How can a nanobody grip a mostly helical surface where oily side chains lie among polar and charged ones? It must cover the former without burying the latter away from water or a partner. The target posing this problem is an IS5 family transposase from Halobacteria, possibly just one domain of it.

Target sequence: MASLRRLAWMCRNLAKQHVDDPDVPAAPDGADGYAQWTQIALILFRVELEKSLRETEDYLNEMPGVLAVFDLDEAPHYSSFCRWENEYRMRELRRLLRA

Starting nanobody: QVQLQESGGGLVQAGGSLRLSCAASGNTSSINAYGWYRQAPGKEREFVAGISSRNTSYADSVKGRFTISRDNAKNTVYLQMNSLKPEDTAVYYCAALLLIDFRIYWGQGTQVTVSS

Every structure here is computed, and every verdict on binding comes from a prediction rather than a measurement. Residues are numbered sequentially along each chain, not by an antibody scheme. Each replacement is made in the binder and compared with the baseline, the best design so far.

## Trial 1: Leu99Tyr

Q: Would Leu99Tyr, in CDR3, change how strongly the binder is predicted to hold the target?

A: Yes, it binds more weakly in the model. Leu99 rests against the target's His18, Ile40 and Glu92. The tyrosine variant yields no reliable pose, so its contacts are unknown, though a rigid, polar-tipped ring may fit poorly here. Leucine stays.

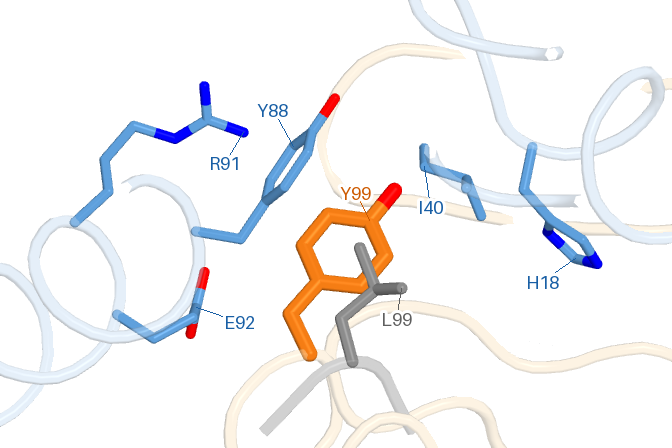
Leu99Tyr near His18, Ile40 and Glu92, with the old side chain gray, the new one orange and target residues blue. Here and below, any dashes link polar atoms that lie close in one sampled model; the text counts only contacts that most of the models share.

## Trial 2: Ile51Trp

Q: Could Ile51Trp, in CDR2, cost the binder some of its predicted grip?

A: No, the modelled grip tightens. Isoleucine and tryptophan both merely graze the target's Gln17, so the contacts do not explain the gain. The larger side chain may help shape the loop from within the nanobody. Trp51 joins the baseline.

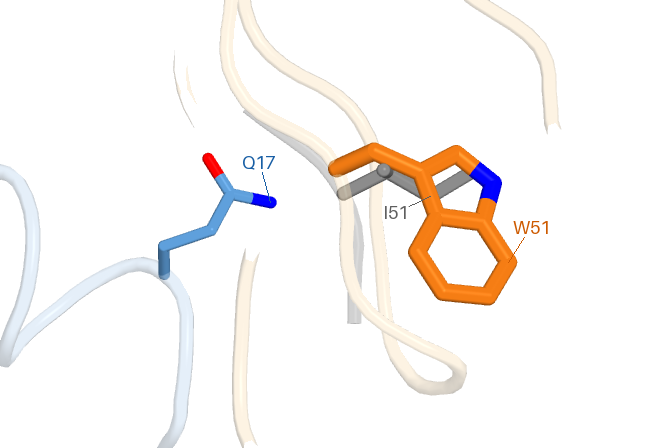
Ile51Trp beside the target's Gln17.

## Trial 3: Ile100Pro

Q: Does Ile100Pro, in CDR3, leave predicted binding intact?

A: No, it impairs it. Ile100 lies against the target's Glu92, Leu93 and Leu96, whereas proline meets Arg89 and Glu92 and leaves both leucines. Despite some new contacts elsewhere, the binder's Ala33 and Asn55 also let go of the target's Gln17. Giving up nonpolar packing and constraining the backbone are plausible costs. Ile100 remains.

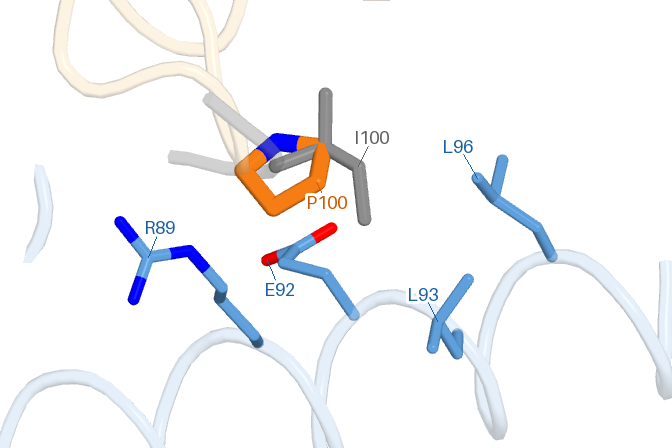
Ile100Pro with the target's Arg89, Glu92, Leu93 and Leu96.

## Trial 4: Ser57Tyr

Q: Is Ser57Tyr, in CDR2, predicted to raise affinity?

A: No, computed affinity falls. Ser57 hydrogen-bonds to the target's Gln17, while tyrosine leans on the target's Asn13 instead. The binder's Ala33 and Asn55 lose their hold on Gln17 too. A short side chain probably places its hydroxyl where a long one cannot, and serine is kept.

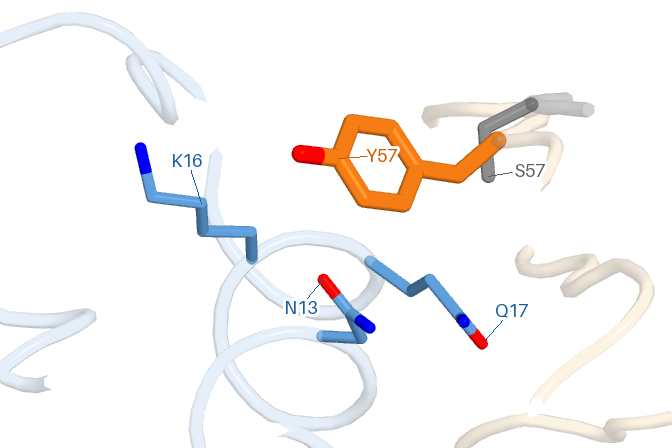
Ser57Tyr near the target's Asn13, Lys16 and Gln17.

## Trial 5: Ser52Thr

Q: Would Ser52Thr, in CDR2, make any difference to modelled binding?

A: Yes, it weakens it. Ser52 sits against the target's Gln17 and hydrogen-bonds to its backbone. Threonine retains a hydroxyl but loses that bond, only brushing Gln17 and His18, and the binder's Ala33 and Asn55 again release Gln17. Even one extra methyl group seems to crowd this spot. The baseline stands.

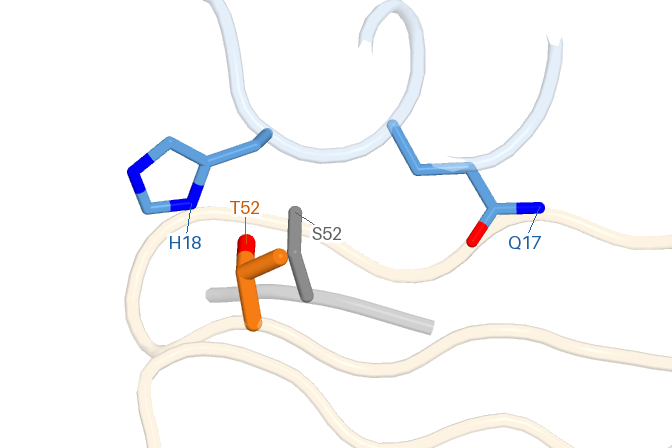
Ser52Thr beside the target's Gln17 and His18.

## Trial 6: Ile104Lys

Q: Could Ile104Lys, in CDR3, loosen the predicted grip?

A: Yes, severely. Ile104 packs against the target's Leu14 and Glu48. Lysine could in principle pair with the glutamate, but no trustworthy pose emerges to show it. The likely penalty is putting a charge where a branched hydrocarbon covered a leucine. Isoleucine stays.

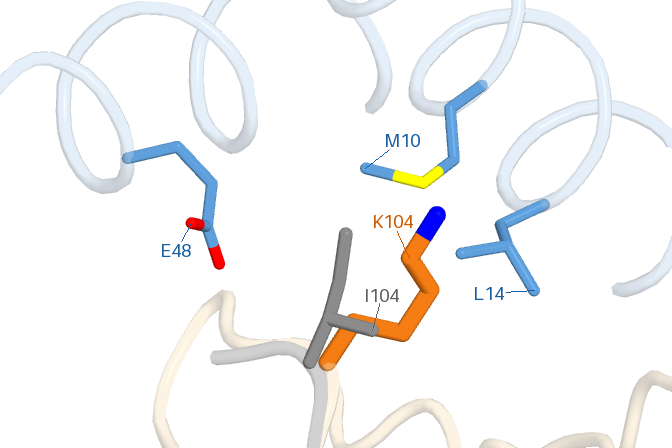
Ile104Lys laid onto the baseline's pose, near the target's Met10, Leu14 and Glu48.

## Trial 7: Leu99Arg

Q: Does computed binding survive Leu99Arg intact?

A: No, it is badly impaired. Arginine forms a salt bridge with the target's Glu92 but gives up leucine's packing on His18, Ile40 and Glu92. The binder's Ala33 shifts from the target's Gln17 to His18, and Asn55 loses its bonds to Gln17. An ion pair apparently cannot replace a close nonpolar fit, so Leu99 is retained.

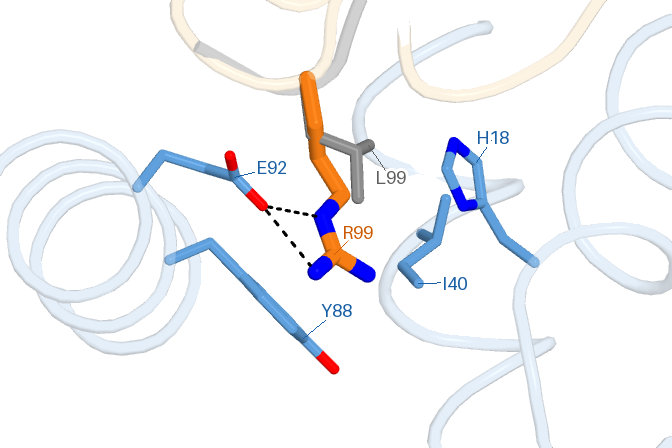
Leu99Arg among the target's His18, Ile40, Tyr88 and Glu92.

## Trial 8: Leu99Phe

Q: Is Leu99Phe an affinity gain in the model?

A: No, predicted affinity drops. Phenylalanine keeps leucine's partners on the target, His18, Ile40 and Glu92, and adds Tyr88. However, the binder loses Ala33's packing and Asn55's backbone hydrogen bond at the target's Gln17. Being nonpolar seems insufficient, perhaps because the ring's bulk nudges the neighbouring loops. The baseline is unchanged.

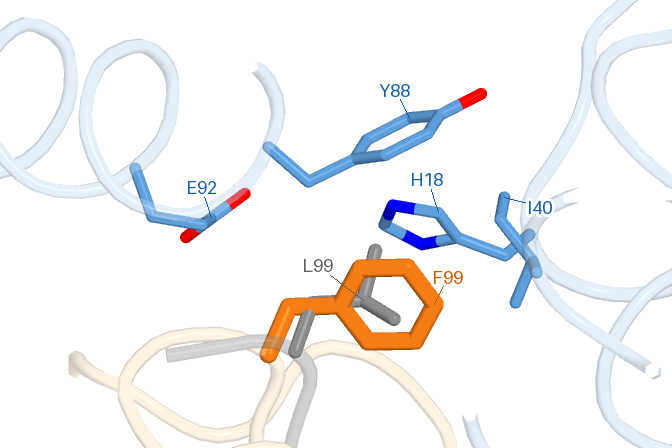
Leu99Phe with the target's His18, Ile40, Tyr88 and Glu92.

## Trial 9: Gly50Thr

Q: Would Gly50Thr, in CDR2, alter the expected strength of binding?

A: Yes, binding is expected to weaken. Gly50 hardly reaches the target's Gln17, and threonine presses against it. In exchange, the binder loses Ala33's packing and Asn55's backbone bond at Gln17, along with Glu44's salt bridge to the target's Arg6. Glycine may be leaving room that Gln17 needs, and it stays.

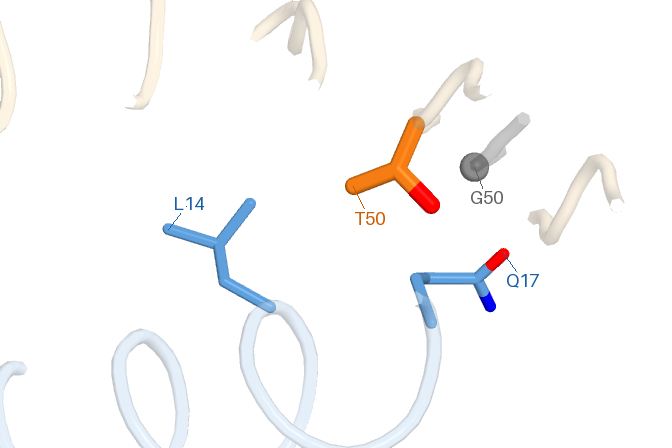
Gly50Thr near the target's Leu14 and Gln17.

## Trial 10: Ser52Phe

Q: Could Ser52Phe cost the binder any modelled grip?

A: Yes, a great deal. Phenylalanine has no hydroxyl to reproduce Ser52's bond with the backbone of the target's Gln17. The variant's pose is too uncertain to interpret, but this result and the threonine one together suggest a tight space suited to a small hydrogen-bonding group. Ser52 remains.

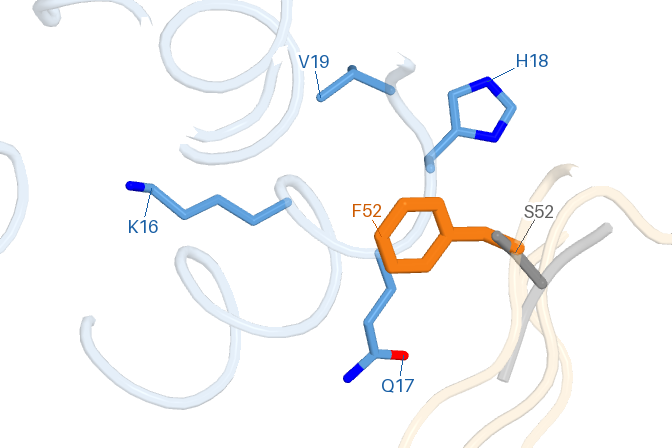
Ser52Phe near the target's Lys16, Gln17, His18 and Val19.

## Trial 11: Arg54Thr

Q: Does Arg54Thr, in CDR2, preserve predicted binding?

A: Yes, and it improves it. Arg54 lies along the target's His18, Val19 and Asp20, hydrogen-bonding to the His18 backbone and forming a salt bridge with Asp20. Threonine only skims Asp20. The binder also loses Glu44's salt bridge to the target's Arg6 and Ile104's packing on Glu48.

These losses do not account for a gain. Possibly, pinning a long, flexible side chain against a target loop costs more than its bonds repay. Thr54 joins Trp51 in the baseline.

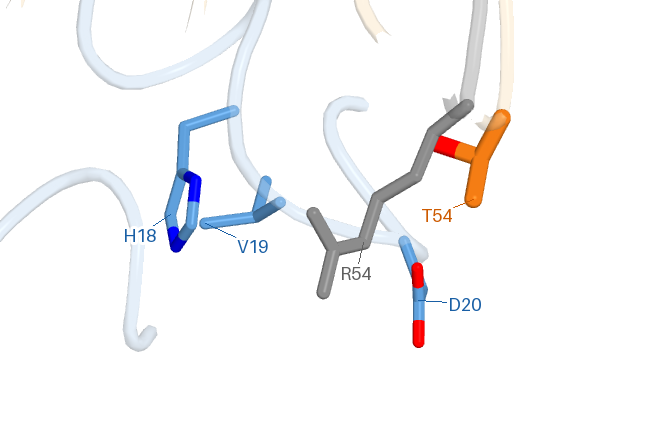
Arg54Thr beside the target's His18, Val19 and Asp20.

## Trial 12: Leu99Tyr

Q: With Trp51 and Thr54 in place, is Leu99Tyr predicted to increase affinity?

A: No, computed affinity falls sharply. Tyrosine keeps leucine's packing on the target's His18, Ile40 and Glu92 and adds a hydrogen bond to His18. Yet the binder's Ala33, Ser52 and Asn55 each lose a contact with the target's Gln17. As with phenylalanine and arginine, a larger side chain here seems to unsettle the adjoining site. Leucine stays.

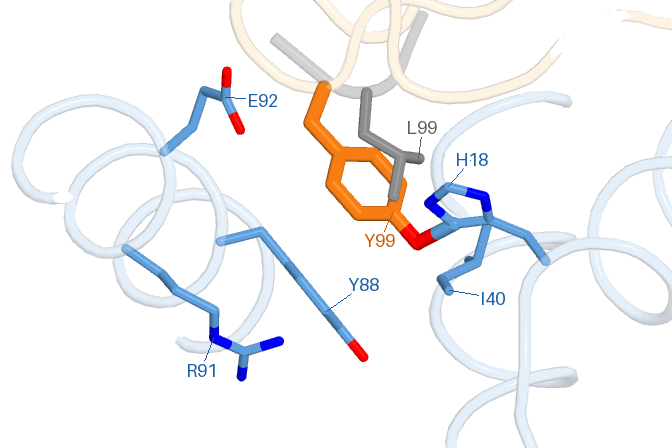
Leu99Tyr among the target's His18, Ile40, Tyr88, Arg91 and Glu92.

## Trial 13: Phe102Leu

Q: Would Phe102Leu, in CDR3, leave the binder holding the target any differently in the model?

A: Yes, predicted binding is stronger. Phe102 touches the target's Ile43, Val47, Glu85, Tyr88 and Arg89, and leucine keeps all but Tyr88. The binder's Ser29 also loses a backbone hydrogen bond to the target's Arg95. No added contact explains the result, though a smaller, more adaptable nonpolar group may settle better between these helices. Leu102 is carried forward.

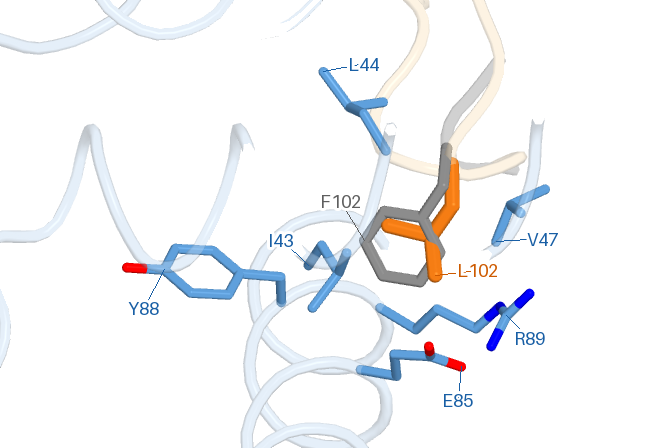
Phe102Leu with the target's Ile43, Val47, Glu85, Tyr88 and Arg89.

## Trial 14: Trp51Ile

Q: Could Trp51Ile, which restores the starting residue, reduce the computed grip?

A: Yes, the modelled grip loosens. Both residues again make only glancing contact with the target's Gln17. Tryptophan's advantage therefore persists alongside Thr54 and Leu102, still unexplained by the interface contacts. Trp51 is kept.

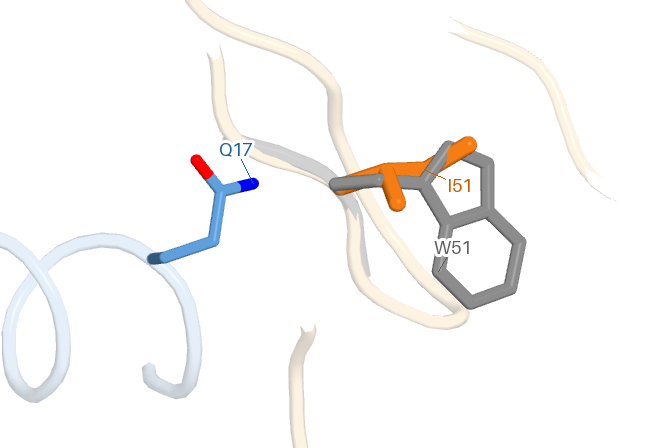
Trp51Ile next to the target's Gln17.

## Trial 15: Trp51Tyr

Q: Does Trp51Tyr leave expected binding intact?

A: Yes, the prediction is essentially untouched. Tyrosine, like tryptophan, scarcely meets the target's Gln17, and the binder's Ser30 loses its backbone bond to the target's Arg95 at no evident cost. Since both rings outperform isoleucine, aromatic bulk may be what supports this loop. The baseline retains Trp51.

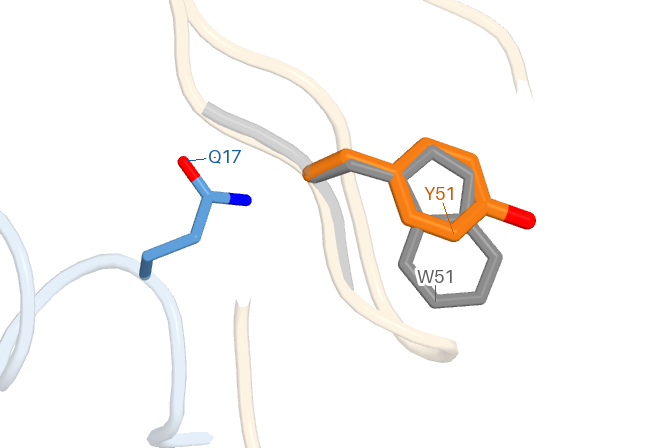
Trp51Tyr alongside the target's Gln17.

## Trial 16: Thr54Tyr

Q: Is Thr54Tyr a gain in modelled affinity?

A: No, it brings a large predicted loss. Where threonine skims the target's Asp20, tyrosine lies across His18, Val19 and Asp20, much as arginine did. The binder's Ser30 also loses its backbone bond to the target's Arg95. Both large residues trail threonine, suggesting that this target loop is best left uncrowded. Thr54 remains.

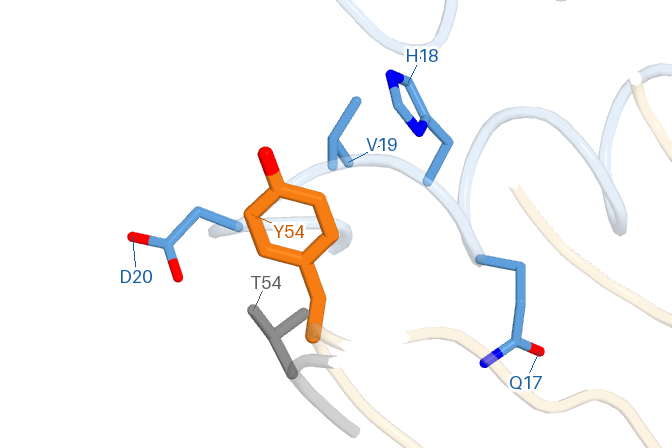
Thr54Tyr near the target's Gln17, His18, Val19 and Asp20.

## Trial 17: Leu97His

Q: Would Leu97His, in CDR3, change predicted binding?

A: Yes, it becomes far weaker. Leu97 nestles against the target's Leu14, His18 and Leu44. The histidine variant cannot be placed with confidence, but burying a polar ring against the target's leucines is a plausible cause. Leu97 stays.

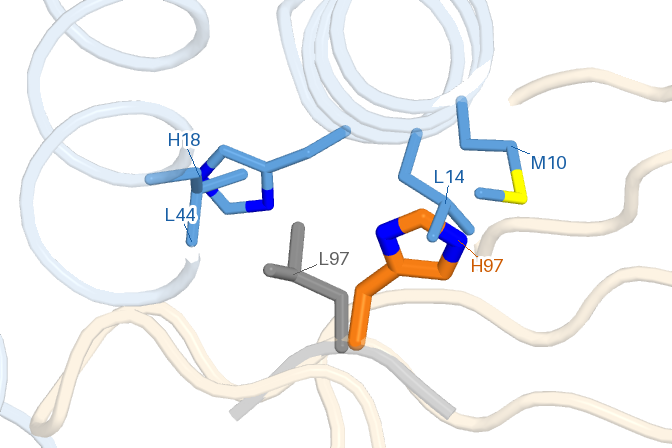
Leu97His laid onto the baseline's pose, near the target's Met10, Leu14, His18 and Leu44.

## What the target wants

The best design is the baseline from trial 13, carrying Ile51Trp, Arg54Thr and Phe102Leu. It is predicted to bind far better than the starting nanobody, with a confidently modelled interface.

Final nanobody: QVQLQESGGGLVQAGGSLRLSCAASGNTSSINAYGWYRQAPGKEREFVAGWSSTNTSYADSVKGRFTISRDNAKNTVYLQMNSLKPEDTAVYYCAALLLIDLRIYWGQGTQVTVSS

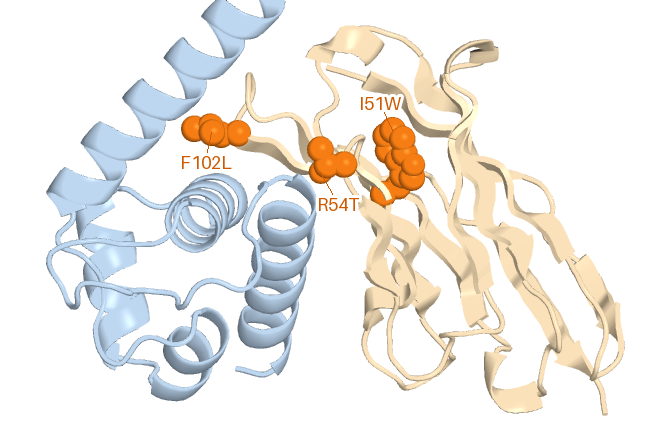
The final complex, with the target pale blue, the binder pale orange and side chains that differ from the start shown as orange spheres.

The predictions favor medium-sized aliphatic side chains across the binder's CDR3. Leu97 and Ile104 cover the target's Leu14, Leu99 fits against His18 and Ile40, Ile100 covers Leu93 and Leu96, and Leu102 meets Ile43 and Val47. Avoid histidine at 97, proline at 100, charge at 99 or 104, and aromatic rings at 99 or 102.

Around the target's Gln17, the predictions favor small residues in CDR2: glycine at 50 to leave room, and Ser52 and Ser57 to hydrogen-bond alongside Asn55, which was never itself replaced. They also prefer an aromatic residue at binder position 51 and compact threonine at 54. Avoid adding bulk at 50, 52, 54 or 57. A new contact or salt bridge is no guarantee of better predicted binding, especially when it comes at the expense of the binder's hold on Gln17.